Side-chain replacements in a nanobody directed at a DUF861 protein

The target was a DUF861 domain-containing protein from Alphaproteobacteria, with the sequence: MTETRLDYERDGTTYVGEWAADVGAWRVHYDEWEFCHVLEGVCELTPDGGAPQRYTAGDSFVIEPGFSGVWRVVEPMRKRFVVRIG

The starting nanobody, numbered sequentially along its chain, was: QVQLVESGGGSVQPGGSLRLSCVVSGYTFSDYSVGWFRQVPGKGLEWVSGIRRSSDRTYYADSVKGRFTISQDNAKNTVYLQMNSLKPEDTAMYYCAASRLGNWLYMINAYWGKGTQVTVSS

In silico complex, binder last:
Amino acid sequence: MTETRLDYERDGTTYVGEWAADVGAWRVHYDEWEFCHVLEGVCELTPDGGAPQRYTAGDSFVIEPGFSGVWRVVEPMRKRFVVRIG
Amino acid sequence: QVQLVESGGGSVQPGGSLRLSCVVSGYTFSDYSVGWFRQVPGKGLEWVSGIRRSSDRTYYADSVKGRFTISQDNAKNTVYLQMNSLKPEDTAMYYCAASRLGNWLYMINAYWGKGTQVTVSS
């Protein structure tokens, strides 16, 4: 189960919001840039061919365009995000 | 207005092949991703495959890798899913979707087709 709340959109290129998810894992590829700030829970991002990168409440991180790998929610989580396309 | 129309579904025996098509119209941005999803009644949507229009880069779920091939013909605004070596567990309603994002976590700005049924049985 995932939920997205979109708080802001500009020109179809910039999105700001909040995302919540139960335990799960998703294969992802990013053509976009994204900033994340974890509010609750635990996630791990594992780049293809790389080691898991773990983030918990209070952590901030950036996902660069070109990331491919697995987004895993280890403990039910909530985060703020900023996405920029282009 | 953005519209996605799937076609190419049908019934085949195990080991058979089908090719699905997804025609995208009304999309005002030149770059976007198209994804294929499938749903068995009573279950959630399962992501199957994706393609990025600008880069022609393709992605597959582990369950279909090596059997399915996604491709596009940008002159026709059409995305294809070639499904080979079909199994009974591939039976589902198949949907295509379009989004400006590469990831499908958020489903924001996503547009969906109405689906095409694929049935694999003896």
């Amino acid at each position: 189960m995932t939920e997205t709340r979109l708080d802001y959109e500009r020109d179809g290129t910039t999105y700001v919001g909040e995302w919540a998810a139960d335990v799960g894992a998703w294969r992802v590829h990013y053509d976009e840039w994204e900033f994340c700030h974890v509010l609750e829970g635990v996630c791990e991002l594992t780049p293809d061919g790389g080691a898991p990168q773990r983030y918990t409440a209070g952590d901030s991180f950036v996902i660069e365009p070109g990331f491919s790998g697995v987004w895993r929610v280890v403990e039910p989580m909530r985060k703020r995000f900023v996405v920029r396309i282009g | 207005q953005v519209q996605l129309v799937e076609s190419g579904g049908g019934s085949v025996q195990p080991g058979g092949s089908l090719r699905l098509s997804c025609v995208v119209s009304g999309y005002t941005f030149s770059d976007y991703s198209v994804g294929w999803f499938r749903q068995v009644p009573g279950k959630g949507l399962e992501w199957v495959s994706g393609i990025r229009r600008s880069s022609d880069r393709t992605y597959y779920a582990d369950s279909v890798k090596g059997r399915f091939t996604i491709s596009q013909d940008n002159a026709k605004n059409t995305v294809y899913l070639q499904m080979n070596s079909l199994k009974p567990e591939d039976t589902a309603m198949y949907y295509c979707a379009a989004s400006r994002l590469g990831n499908w976590l958020y489903m924001i700005n996503a547009y969906w087709g109405k689906g095409t049924q694929v049935t694999v049985s003896s």

All structures and binding outcomes described here were computed, not measured.

The first mutant carried Ser99His in CDR3, and the binder's predicted hold on the target tightened. Neither serine nor histidine made lasting contact with the target, but the binder's Phe29 now met target Gly12, and its Leu101 reached target Tyr15 and Val83. The benefit was therefore probably indirect. This mutant became the template, the design on which further replacements were made.

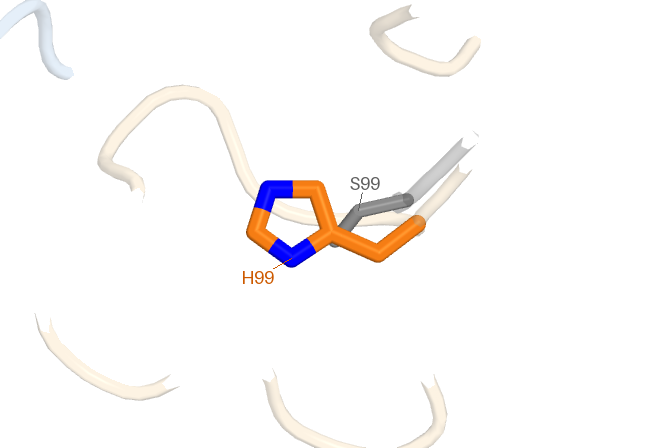
Ser99His, with the old side chain gray and the new one orange; target residues, blue in other close-ups, are too distant to appear. In every panel, a dashed line is a polar contact in that particular model; the text goes by what most predictions agree on, which may be fewer bonds.

The CDR3 mutant Arg100Pro, Leu101Val, Asn103Lys was predicted to bind far more weakly than the template. Arg100 had hydrogen-bonded to the backbone of target Gly12, Leu101 had lain against target Tyr15, Glu32 and Val83, and Asn103 had bonded to target His29 and Glu32. The mutant could not be placed reliably, and no single replacement could be blamed.

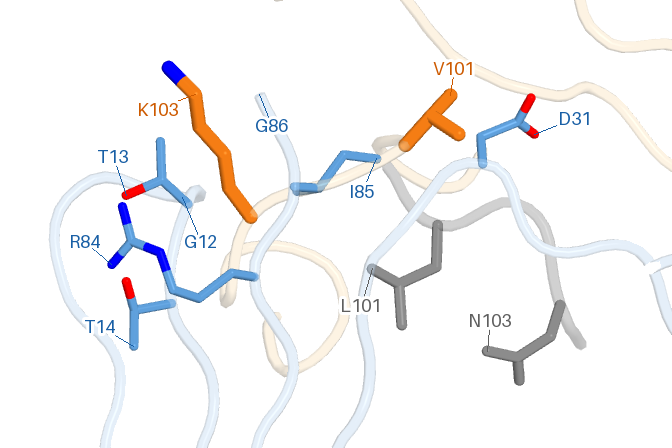
Asn103Lys and Leu101Val, laid onto the template's pose, near target Gly12, Asp31 and Ile85.

For Asn103Trp alone, binding was expected to be much weaker than the template's. Asparagine had rested on target Tyr30 while bonding to His29 and Glu32; tryptophan lay against target Trp26 and Val28 instead, and the binder's Leu105 lost target Val28 and Trp71. The indole seemed too large for the asparagine's site.

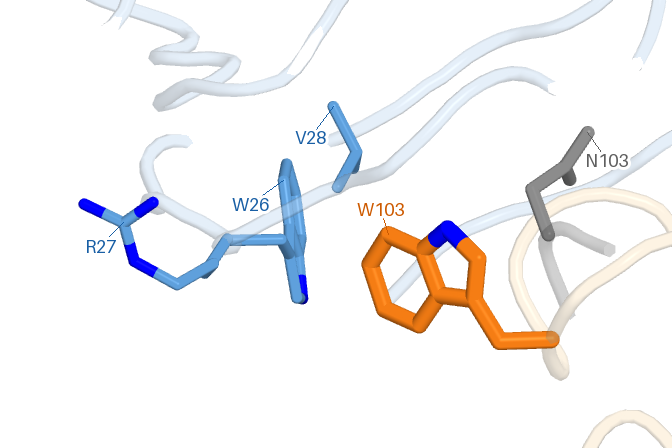
Asn103Trp, with the template laid onto the new pose, beside target Trp26, Arg27 and Val28.

The Leu105Phe form performed far worse than the template in the prediction. Both side chains touched target Trp19, Trp26, Val28 and Trp71, but backbone hydrogen bonds from binder residue 105 to target Trp19 and from binder Tyr106 to target Thr4 disappeared. The rigid ring may have fitted this hydrophobic patch only by displacing the CDR3 backbone.

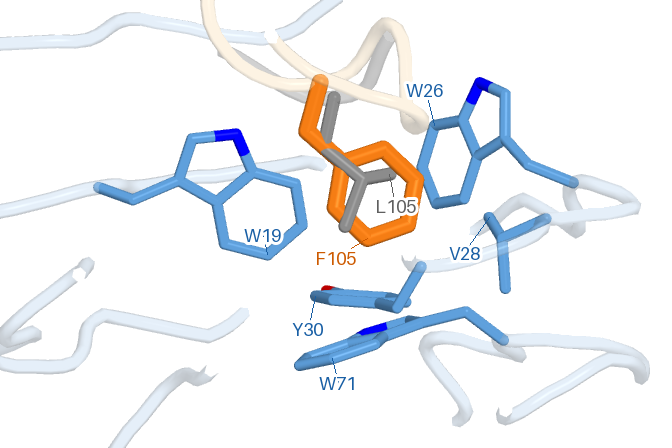
Leu105Phe among target Trp19, Trp26, Val28 and Trp71.

When Arg52Lys was put into CDR2, predicted affinity fell sharply. Lysine kept the salt bridge to target Asp31 but not arginine's close packing against it, and the contacts gained with Ser99His vanished. Positive charge alone was apparently insufficient in this template.

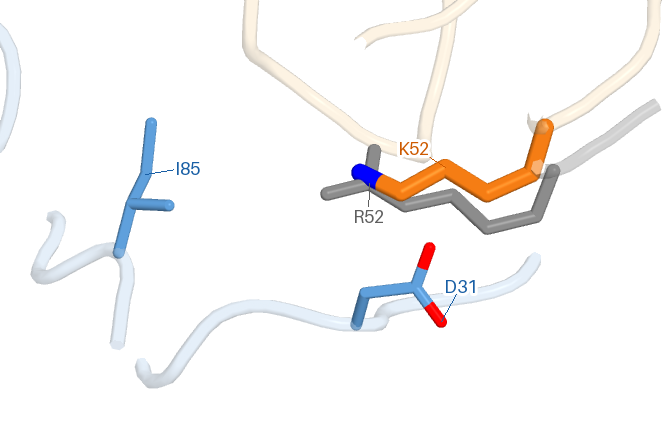
Arg52Lys with target Asp31 and Ile85.

With Arg52Asn and Leu101Lys, the modelled hold loosened greatly, and no dependable binding mode emerged. The first replacement removed the charge paired with target Asp31, while the second put a charge where leucine had met target Tyr15 and Val83. Either could have been costly.

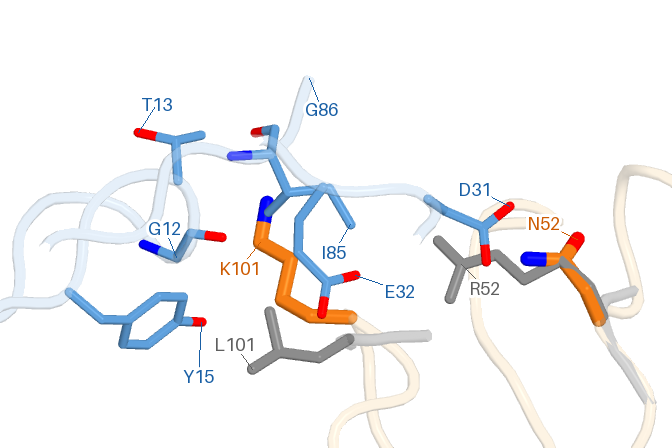
Leu101Lys and Arg52Asn, laid onto the template's pose, near target Tyr15, Asp31 and Glu32.

Compared with the template, the Arg52Met, Ile108Leu mutant was predicted to bind much more weakly. Methionine still touched target Asp31 but could form no salt bridge. In CDR3, Leu108 kept target Tyr15 and Phe81 while losing Leu6, and the contacts gained with Ser99His were again absent.

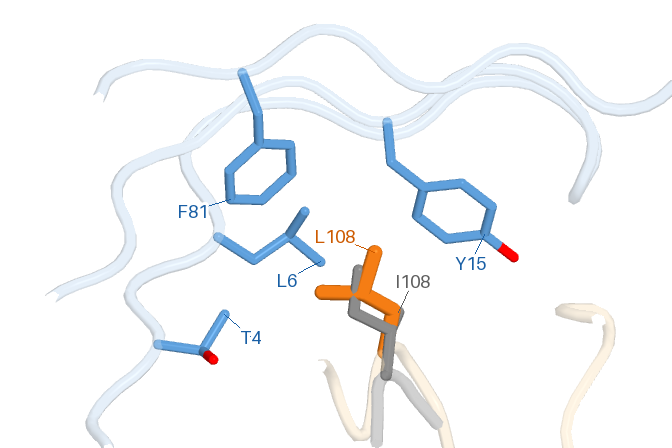
Ile108Leu beside target Leu6, Tyr15 and Phe81.

For Gly102Leu with Tyr106Ile, both in CDR3, binding was expected to be stronger than the template's. Leu102 preserved glycine's backbone hydrogen bond to target Glu32 and added packing against His29, Tyr30 and Asp31. Ile106 stayed on target Trp19 and Phe81 but gave up tyrosine's hydrogen bonds to Thr4, Glu34 and Lys79. The binder's framework Trp47 also reached target Arg27 and His29, and its Arg52 gained a salt bridge to target Glu32. The new contacts plausibly outweighed the lost bonds, though neither replacement was tested alone. Both were carried forward.

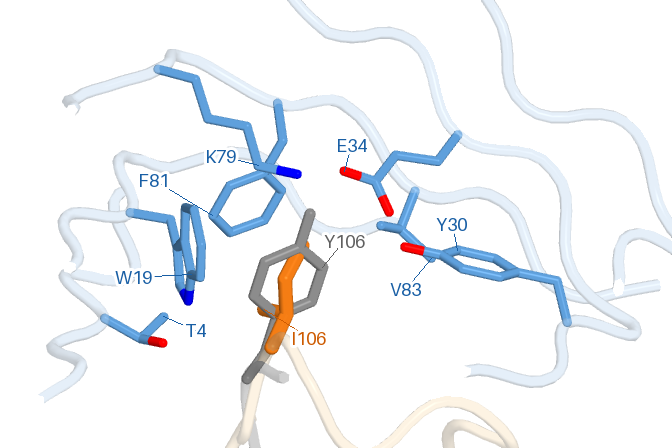
Tyr106Ile among target Trp19, Glu34, Lys79 and Phe81.

The form combining Arg52Lys with the CDR3 replacements Met107Lys and Ala110Met was computed to perform better than the new template. Met107 had only grazed target Thr4, whereas Lys107 bonded to it through its own backbone and also hydrogen-bonded to the backbone of target Thr2. Lys52 paired with and packed against target Asp31, giving up Glu32, and position 110 made no steady contact before or after. Arg52Lys, harmful earlier, was thus either tolerated in this setting or offset by its companions. All three entered the template.

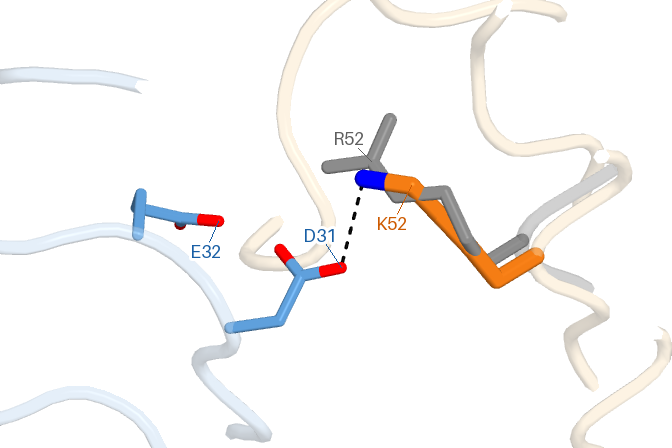
Arg52Lys with target Asp31 and Glu32.

When Leu101Tyr, Leu102Met and Ile106Ser were introduced, predicted affinity dropped steeply. The template's aliphatic side chains had covered target Val83 and Ile85, His29 to Asp31, and Trp19 and Phe81, respectively. The mutant's placement was too uncertain to show which change mattered.

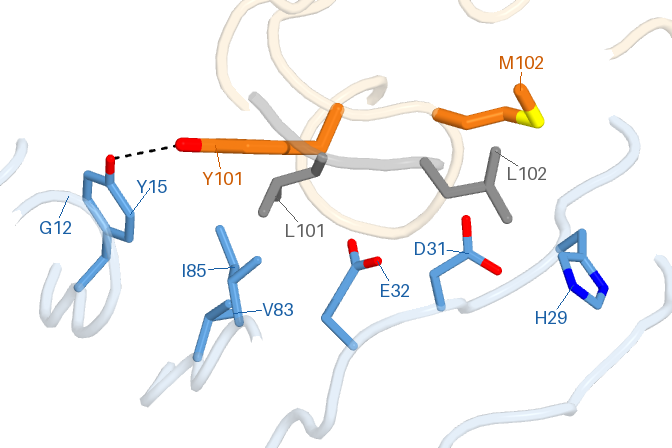
Leu102Met and Leu101Tyr near target His29, Glu32, Val83 and Ile85.

With Leu102Met, Ile106His and Lys107Arg, the predicted hold loosened markedly. Met102 kept leucine's contacts, and His106 recovered tyrosine's hydrogen bonds to target Thr4, Glu34 and Lys79. Arg107 bonded to target Thr2 but no longer to Thr4, and the side chain of binder Asn103 exchanged target Glu32 for Tyr30. These modest shifts did not explain so large a loss.

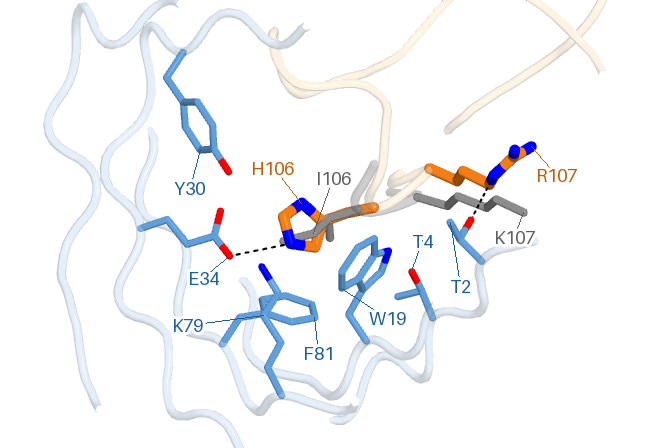
Ile106His and Lys107Arg with target Thr2, Thr4, Glu34 and Lys79.

Set against the template, the Leu102Val, Asn103His mutant bound far more weakly in the model, with no trustworthy position on the target. A shorter, branched residue beside a bulkier ring may have disturbed the segment that had followed target His29 to Glu32.

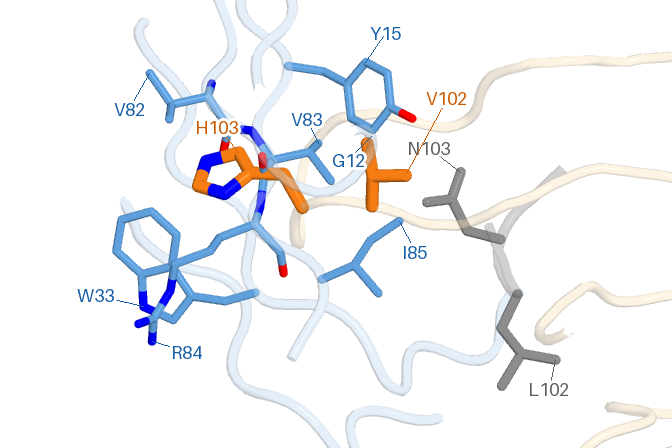
Asn103His and Leu102Val, laid onto the template's pose, near target Tyr15, Val83 and Ile85.

For Leu102Pro, Ile106Val and Asn109His together, expected binding was far below the template's, and the complex was poorly defined. Proline lacks the amide hydrogen with which Leu102 may have bonded to target Glu32. Its effect could not be separated from shortening Ile106, which had faced target Trp19 and Phe81, or replacing Asn109, which had only brushed target Tyr15.

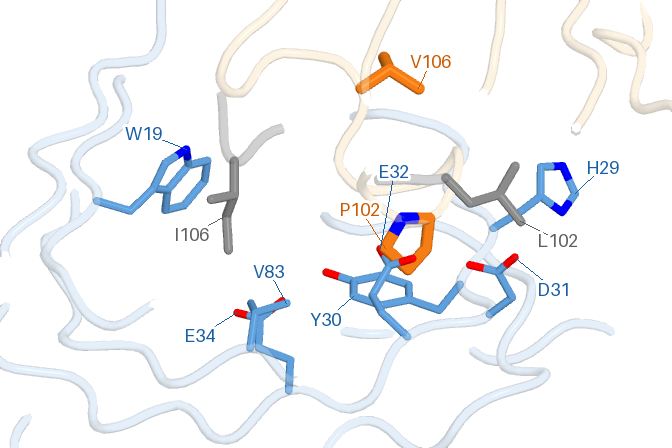
Leu102Pro and Ile106Val, laid onto the template's pose, near target Trp19, His29 and Glu32.

The form with Phe29Tyr in CDR1 and Ile106Thr was predicted to perform about on a par with the template, which was retained. Tyr29 touched target Gly12 as phenylalanine had, while Thr106 kept target Phe81 but lost Trp19 and Glu34. The binder's Lys107 lost its bond to target Thr2, and its Asn103 side chain switched from target Glu32 to Tyr30. New packing, including binder Trp104 on target Trp26, may have compensated.

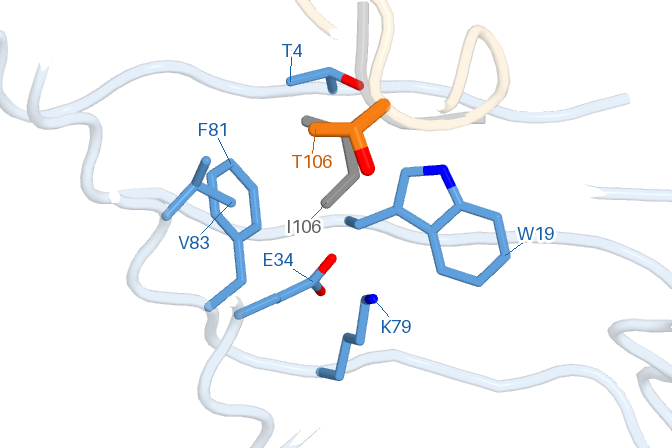
Ile106Thr among target Trp19, Glu34 and Phe81.

Putting Leu102Ile and Asn103Ser into the binder lowered predicted affinity greatly and left its orientation unresolved. Isoleucine branches closer to the backbone than leucine, and serine has less reach than asparagine, so either might have spoiled the fit along target His29 to Glu32.

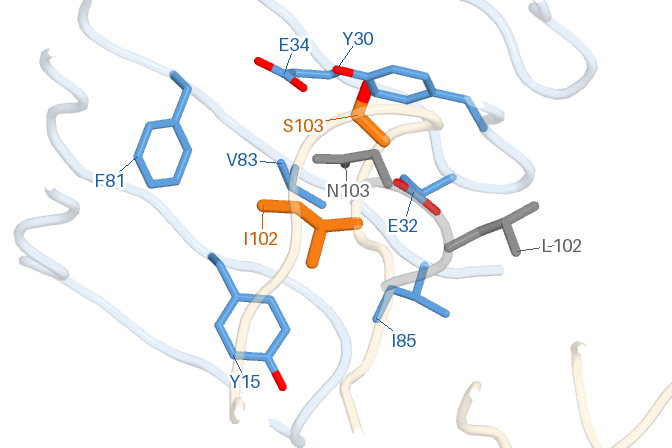
Leu102Ile and Asn103Ser, laid onto the template's pose, near target Tyr30, Glu32 and Val83.

With Leu101Ile, Leu102Tyr and Lys107Tyr, the computed hold became much looser. Both leucines flanking target Glu32 were altered, along with the lysine that had bonded to target Thr2 and Thr4. Crowding by the rings was possible, but there was no reliable structure to confirm it.

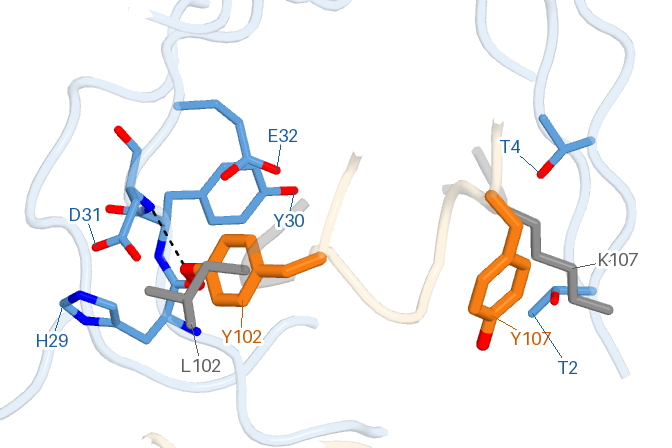
Leu102Tyr and Lys107Tyr with target Thr2, Thr4, His29 and Glu32.

Relative to the template, the Phe29Tyr, Leu105Ser, Ile106Gln mutant was predicted to bind far more weakly, and its position was uncertain. Polar side chains at 105 and 106 probably suited the target's aromatic surface of Trp19, Trp26, Trp71 and Phe81 less well than leucine and isoleucine had, although neither replacement was isolated.

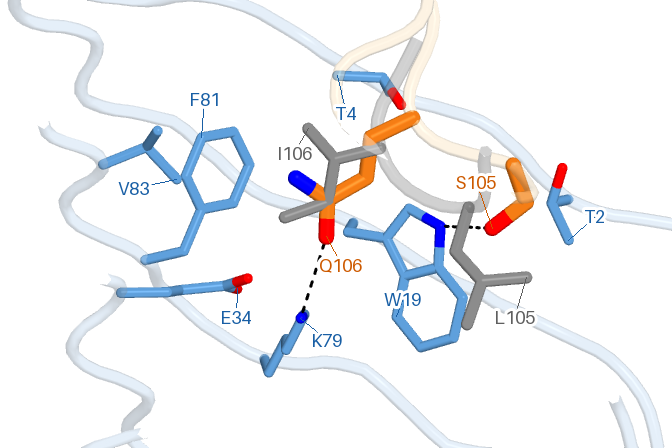
Leu105Ser and Ile106Gln near target Trp19, Glu34 and Phe81.

The best design overall carried Arg52Lys, Ser99His, Gly102Leu, Tyr106Ile, Met107Lys and Ala110Met. It was predicted to bind far better than the starting nanobody, through a confidently modelled interface, and its sequence was: QVQLVESGGGSVQPGGSLRLSCVVSGYTFSDYSVGWFRQVPGKGLEWVSGIKRSSDRTYYADSVKGRFTISQDNAKNTVYLQMNSLKPEDTAMYYCAAHRLLNWLIKINMYWGKGTQVTVSS

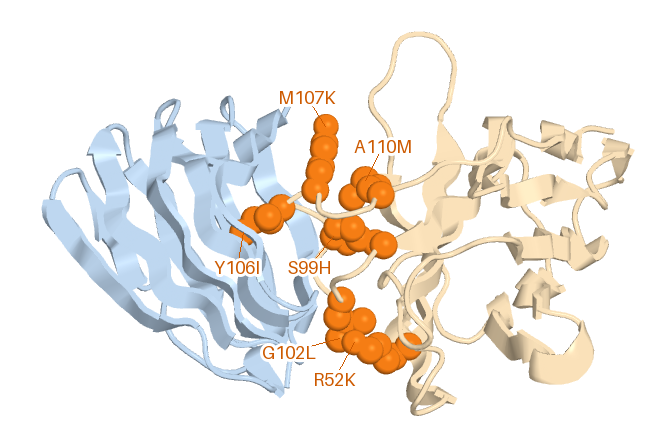
The final complex, with the target pale blue, the binder pale orange and the side chains that differ from the start as orange spheres.

The predictions favored an interface carried mainly by CDR3. Leu101 covered target Val83 and Ile85, Leu102 and the compact, polar Asn103 followed target His29 to Glu32, and Leu105 sat among the target's tryptophans. Position 106, facing target Phe81, accepted isoleucine or threonine in the combinations tried and did not appear to need hydrogen bonds to target Glu34 and Lys79. The favored design also had histidine at 99, apparently acting indirectly, lysine at 107 beside target Thr2 and Thr4, and a positive residue at 52 opposite target Asp31, with lysine there succeeding only in combination. The predictions argued against large aromatic rings at 103 and 105 and, on the weaker evidence of combined replacements, against a neutral residue at 52, a polar one at 105, or any departure from Leu101, Leu102 and Asn103.